Mutational analysis of a minibinder against a phage tail assembly protein

Target, a phage tail assembly protein from Pseudomonadota (possibly a single domain): MTKTSIRKFMPKKNVIETSIEGFYIRALSIAESKAIAKAHSSLTKKDLASEKVSQDLTMKLFALACDATGESFEEFETFESIESLSVEEFNAFANAIKDALVPGSADKKN

Starting design, an 86-residue minibinder: MEIDEEDEEELIEEVKKLFDKQQKILNEAYDEAIKEAKNESSLFKAFFILAMAAGMRFILLKRYLKAHGMSDEKIREVLKSLSEKN

Predicted structure:
Amino acid sequence: MTKTSIRKFMPKKNVIETSIEGFYIRALSIAESKAIAKAHSSLTKKDLASEKVSQDLTMKLFALACDATGESFEEFETFESIESLSVEEFNAFANAIKDALVPGSADKKN
Amino acid sequence: MEIDEEDEEELIEEVKKLFDKQQKILNEAYDEAIKEAKNESSLFKAFFILAMAAGMRFILLKRYLKAHGMSDEKIREVLKSLSEKN
């Protein structure tokens, strides 16, 4: 007997829209969302001073970015490519990822 | 040719002071995030911003040093030194 998937009732696109046209992030499972949240919650002040930790976190976050079909952007494949972004571009993409990644529970009042 | 040793040392000291000032700001924001956190979601959001700011800081410092004529190898040494000192 073949089991069925609840995913038959969900859109086939596994991406979340952001405020930037053509810029999406991958839809994360609950487990993936918890893992990311835990990794960020365990950051220390020493971690924030670490170049390697900062680069690794930046790479992990930008790796969530994709187009409407779920394909990754070449510009985010290496830290060197991310370094070529303008400050404005970096902040815009980073904020778009942050806002799309954080559940709708963030700051209902403020 | 690009930058002499005296100017390079002065630039490194300038960048070290800037890095320490930025680190103090990040540390204060870290403490504020802990103090004001209402749940895991708000803490995660605050730490996300801190992590991105920390990463951008290294990008900007690298650009600044390169614009002043420092070689890529020396820049790597400087940034590694700043990271390890904290």

The site was largely helical. Binder helix 2 lay along a nonpolar surface that included target L57, L61, F90, A94 and I97, running from target H40 and V102 at one end to target E83 at the other. Binder helices 1 and 3 met the target segment from L43 to E51.

All structures and outcomes were computed, and none was measured experimentally. Each variant carried binder mutations made on the current lead, initially the starting design, and was compared with it.

(1) The predicted effect of Y30V/F47Q on binding was strongly detrimental. Binder Y30 had hydrogen-bonded to the target L43 backbone and rested against target T44, K45 and L48, while binder F47 had covered target H40, S41 and L43. The variant could not be placed reliably. Removing both rings probably stripped this region of nonpolar contact.

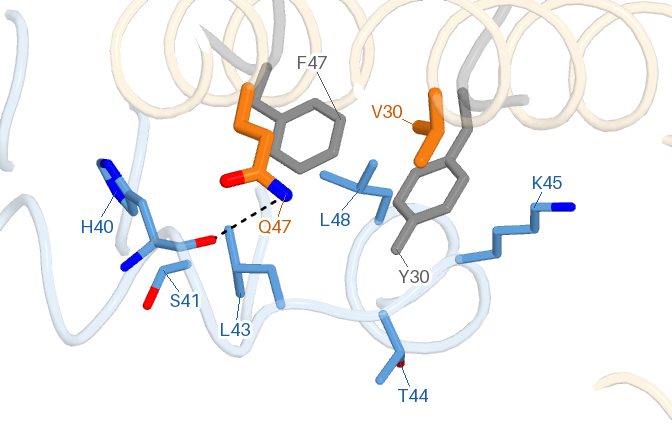
Y30V and F47Q near target H40, L43 and K45, with old side chains in gray, new ones in orange and target residues in blue. Each close-up shows one of several predicted models, with close polar atoms joined by dashes; a bond that most other predictions lack is treated as absent in the text.

(2) For F48K/F58L, the computed verdict was a large loss. Binder F48 had sat among target L61, I97, K98 and L101, and binder F58 against target A49, S50 and E51. No dependable complex emerged. A charge in mostly nonpolar surroundings was a likely cause, although the smaller leucine may have contributed.

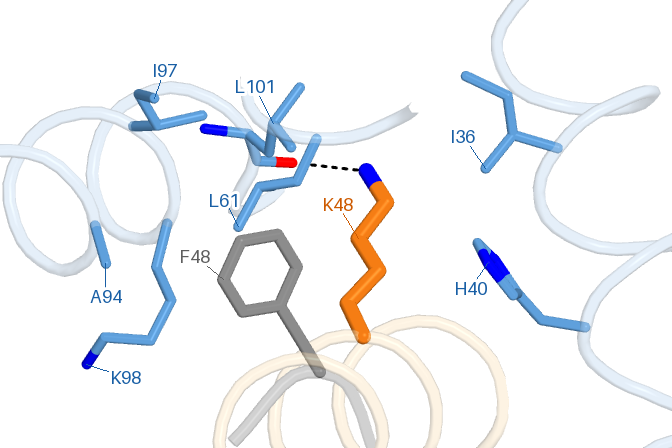
F48K with target L61, I97, K98 and L101.

(3) Predicted affinity after A51P/L60A stood below that of the current lead. Binder P51 kept alanine's contact with target L57 and added target L48; binder L60 had only grazed target V87, and alanine made no lasting contact. Binder F44 came away from target A37 and H40, suggesting that proline, which lacks a backbone hydrogen-bond donor, distorted helix 2.

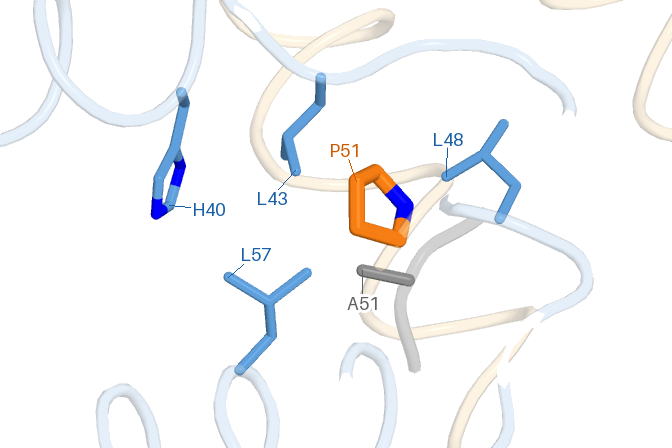
A51P with target H40, L43, L48 and L57.

(4) Versus the current lead, F19Y/F47R was predicted to bind worse. Binder Y19 exchanged packing against target A49 for a hydrogen bond to its backbone. Binder R47 bonded to the target S41 backbone but gave up the ring's contacts with target H40 and L43. The new bonds apparently did not repay the lost packing.

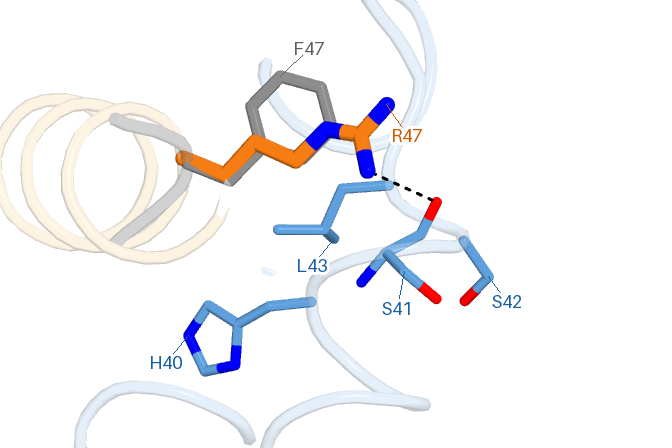
F47R with target H40, S41, S42 and L43.

(5) The bottom line on M52I/K62F was poorer predicted binding. Binder M52 had touched target A94, and binder K62 had formed a salt bridge with target E83. The new arrangement was uncertain, but phenylalanine could not preserve that charge pair, and branched isoleucine may have fitted less well than flexible methionine.

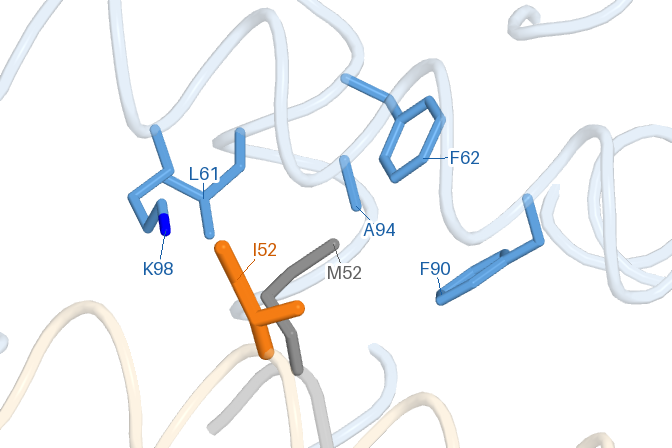
M52I with target L61, F62, F90 and A94.

(6) The modelled interface after A54N/M56I was plausibly much less stable. Binder A54 had faced target L48, and binder M56 had lain against target V87 and F90. No trustworthy binding geometry was found. A larger, polar amide beside a target leucine was one possible cause, and the shorter reach of isoleucine another.

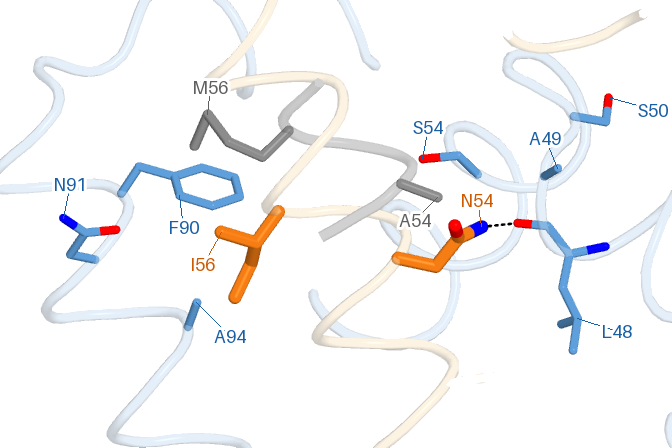
A54N and M56I with target L48, S54, F90 and N91.

(7) The computed effect of F19Y/F48Y on binding was detrimental. Binder F19 had contacted target A49, and binder F48 the patch around target L61 and I97. Each gained a hydroxyl, which may have been costly to bury at position 48. However, the complex was poorly defined, and F19Y had also been present in the unfavorable variant 4.

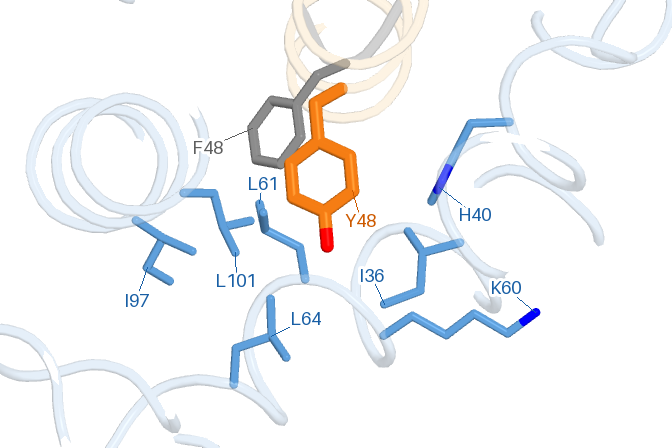
F48Y with target H40, L61, I97 and L101.

(8) R57M/S83Y was assessed, and the predicted verdict was a large loss. Binder R57 had hydrogen-bonded to the target backbone at L48, and binder S83 at target A49 and E51. The new contacts could not be established. Methionine's side chain could not donate such a bond, and tyrosine may have been too bulky to replace serine.

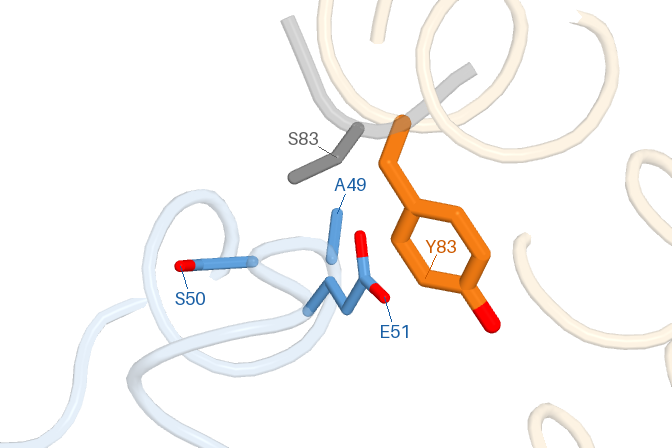
S83Y with target A49, S50 and E51.

(9) Predicted affinity after F48I/M52F stood far above that of the current lead. Where methionine had touched only target A94, binder F52 also reached target L61, F62, F90 and I97. The smaller binder I48 kept target K98 and L101 but relinquished L61 and I97. The new ring appeared to fill a hydrophobic pocket, perhaps using room freed at position 48, although neither mutation was tested alone. This variant became the current lead.

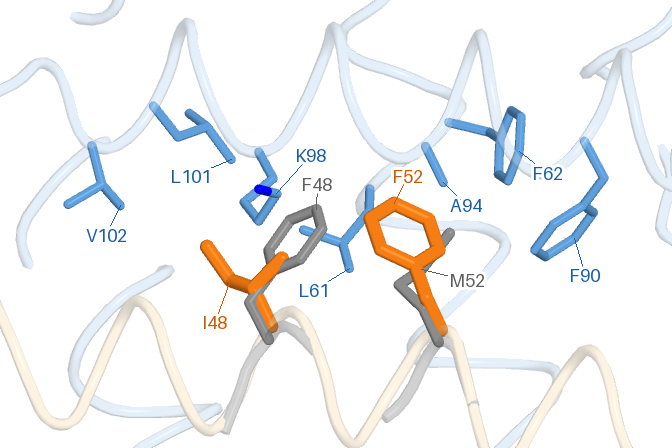
F48I and M52F with target L61, F62, F90, A94, K98 and L101.

(10) Versus the current lead, F47Y/A54L was expected to bind far worse. Binder Y47 kept target H40 but moved from target S41 and L43 to I36 and L57. Binder L54 retained target L48 and added S54, while binder K45 and I49 lost target K98. The extra bulk may have shifted the seating of helix 2.

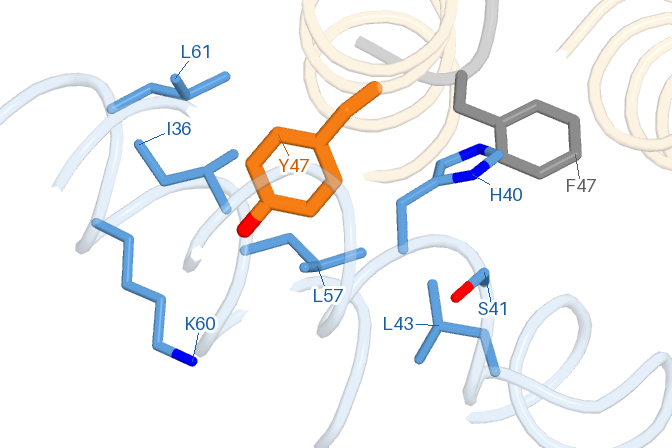
F47Y with target I36, H40, S41, L43 and L57.

(11) The net result of F47Y/I59G was much poorer predicted binding. Here tyrosine preserved phenylalanine's contacts with target H40, S41 and L43. Binder I59 had nestled against target F79, E83 and F90, whereas glycine scarcely reached E83. Lost packing and glycine's weak helix propensity were likely causes, though a cost from tyrosine was not excluded.

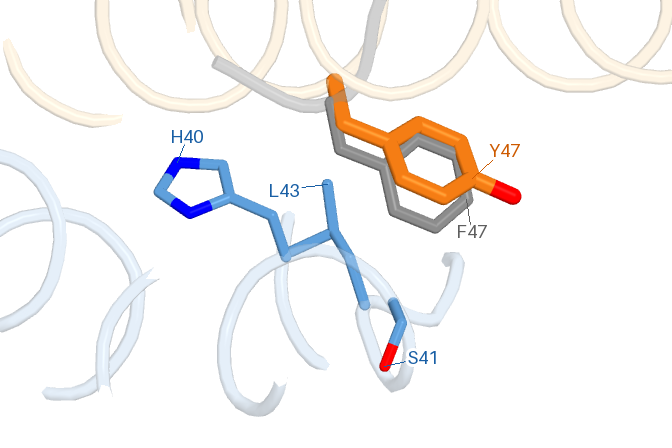
F47Y with target H40, S41 and L43.

(12) The modelled interface after F44H/K45R was plausibly more stable. Binder H44 kept contact with target A37, H40 and V102, lost target I36, and added a hydrogen bond to target H40. Binder R45 traded target K98 for S105 and hydrogen-bonded to the backbone of target V102, which lysine had only touched. This end of the site seemed to suit polar groups that also maintained packing. Both mutations joined the current lead.

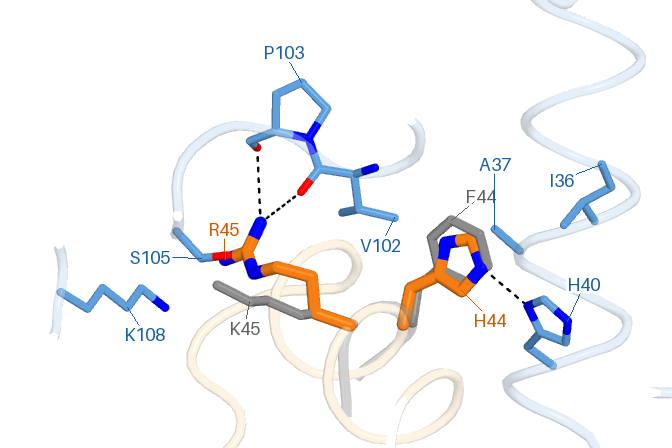
F44H and K45R with target A37, H40, V102 and S105.

(13) The predicted effect of F47N/I48D on binding was severely detrimental. Both new side chains hydrogen-bonded to target H40, and binder N47 lost the ring's contact with target S41. In the current lead, binder I48 had touched target H40, L61, K98 and L101; aspartate kept only H40. Binder F52 also lost target I97. Polar bonds were apparently a poor substitute for nonpolar packing here.

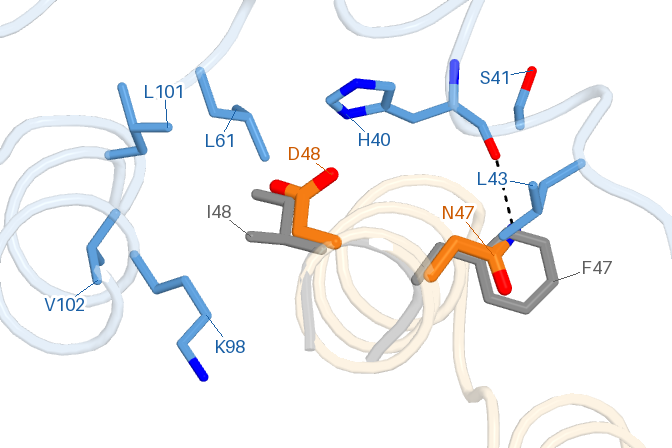
F47N and I48D with target H40, L43, L61, K98 and L101.

(14) For E14V/M56K, the computed verdict was neutral. Binder position 14 had no persistent target contact before or after. Binder K56 lost target V87 but stayed against target F90 and hydrogen-bonded to target N91. Lysine's aliphatic stem probably stood in for much of methionine. The mutations were not carried forward.

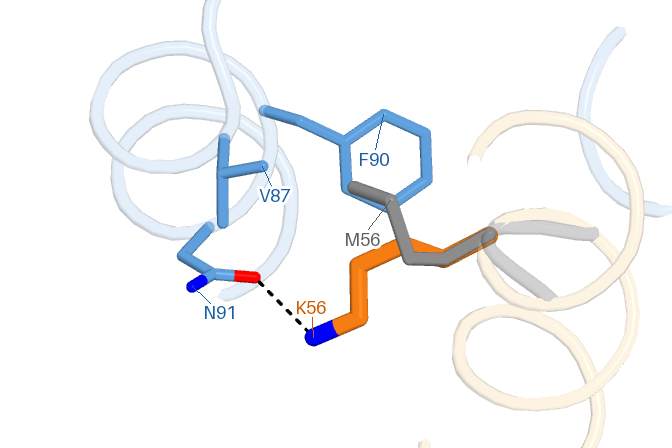
M56K with target V87, F90 and N91.

(15) Expected affinity after L43V/F52L stood far below that of the current lead. Neither side chain at binder position 43 engaged the target consistently. Binder L52 still reached target L61, F62 and A94, but no longer F90 or I97. This suggested that the pocket needed the ring's size and shape as well as its hydrophobicity.

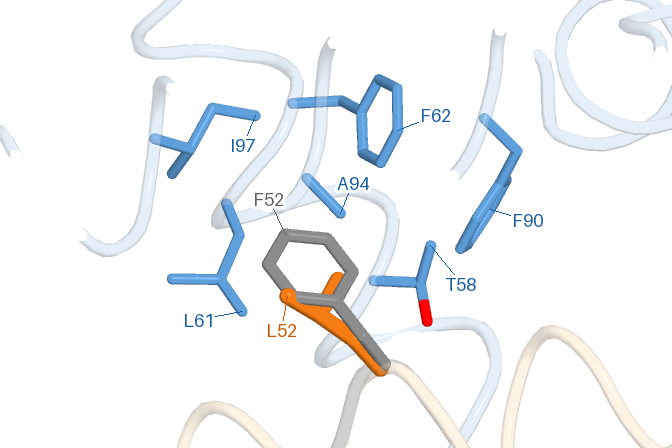
F52L with target L61, F62, F90, A94 and I97.

(16) Versus the current lead, F58N/S83A was predicted to bind worse. Binder N58 kept target E51 and hydrogen-bonded to target S54, but left target A49 and S50, which the ring had covered. Binder S83 had rested on target S50, which alanine only brushed. A new salt bridge from binder K62 to target E51 seemingly failed to offset the looser packing.

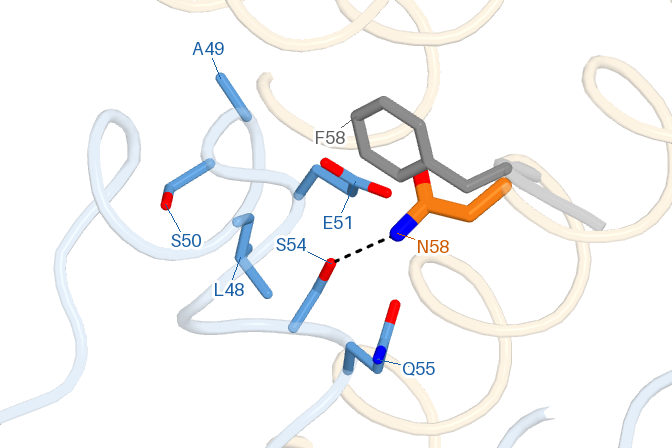
F58N with target A49, S50, E51 and S54.

(17) The bottom line on I48V/F52V was much poorer computed binding. Binder V52 retained only target A94 from the pocket that phenylalanine had filled. Binder V48 kept target L61 and K98 but lost H40 and L101. As in variant 15, smaller side chains probably left the center of the interface underfilled.

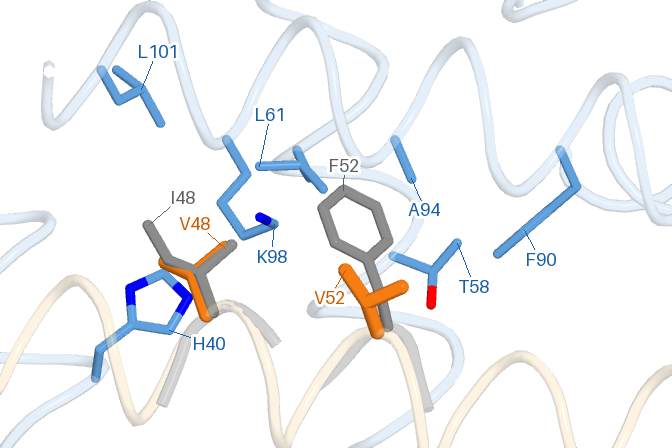
I48V and F52V with target H40, L61, F90, A94 and L101.

(18) The modelled interface after Y30M/A51M was plausibly about as stable as before. Binder M30 lost tyrosine's packing and hydrogen bond at target L43, kept target T44 and K45, and added L48. Binder M51 extended beyond target L57 to H40, L43 and L61, while binder F47 lost target H40 and binder I48 lost target L61. Gains and losses may have cancelled, and the current lead was retained.

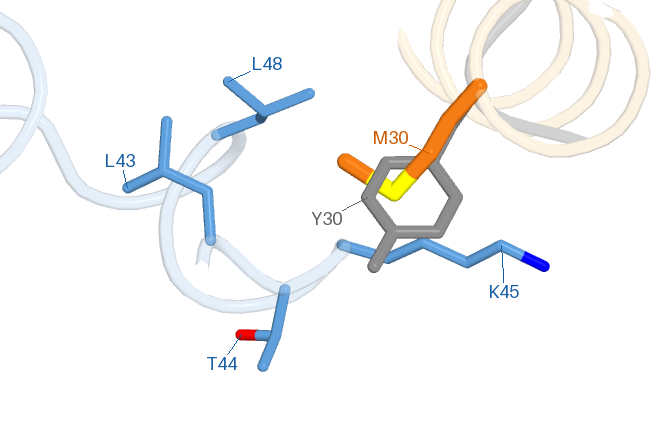
Y30M with target L43, T44, K45 and L48.

(19) The predicted effect of Q23K/R45M on binding was strongly detrimental. Binder Q23 had hydrogen-bonded to the target K45 backbone and touched target A49; lysine made no stable contact, possibly because target K45 and K46 repelled it. Binder M45 stayed against target V102 and S105 and added K98, but lost the bond to the V102 backbone. Either missing hydrogen bond could have mattered.

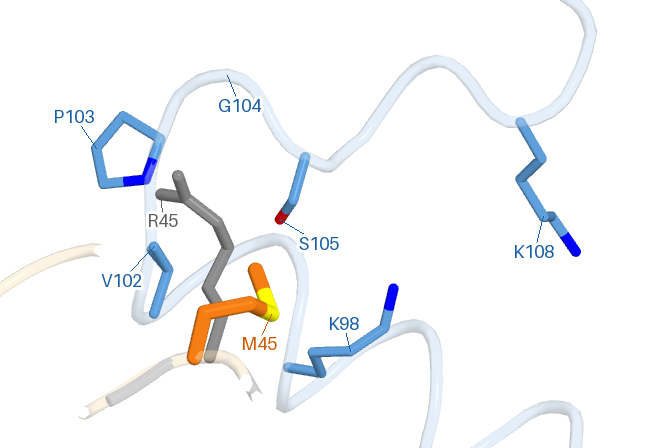
R45M with target K98, V102 and S105.

The best design overall was variant 12, which carried F44H/K45R/F48I/M52F. Its interface was modelled with confidence, and it was predicted to bind far better than the starting design.

Final design: MEIDEEDEEELIEEVKKLFDKQQKILNEAYDEAIKEAKNESSLHRAFIILAFAAGMRFILLKRYLKAHGMSDEKIREVLKSLSEKN

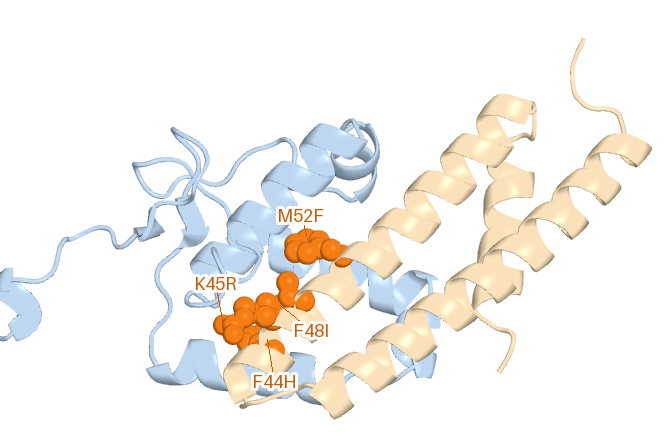
The whole final complex, with the target in pale blue, the binder in pale orange and the side chains that differ from the start as orange spheres.

The predictions favored a binder helix with a closely fitted nonpolar center. Phenylalanine at binder position 52 filled the pocket of target L61, F62, F90, A94 and I97, with isoleucine beside it at 48. Binder F47, F58 and I59 covered the flanking surfaces, and a small alanine at 54 faced target L48.

Around this center, the favored design placed polar groups against specific partners: binder H44 with target H40, binder R45 with the target V102 backbone, binder Q23 with the target K45 backbone, and binder K62 with target E83. Lysine at binder position 56 and paired methionines at 30 and 51 were tolerated without predicted gain.

The predictions disfavored variants with smaller aliphatic residues at binder position 52, polar or charged residues at 47, 48 or 58, tyrosine at 47 or 48, added bulk at 54, or proline or glycine within helix 2. Because mutations were made in pairs, these assignments remained inferences. In general, new hydrogen bonds accompanied better predicted binding only where the surrounding packing was largely preserved.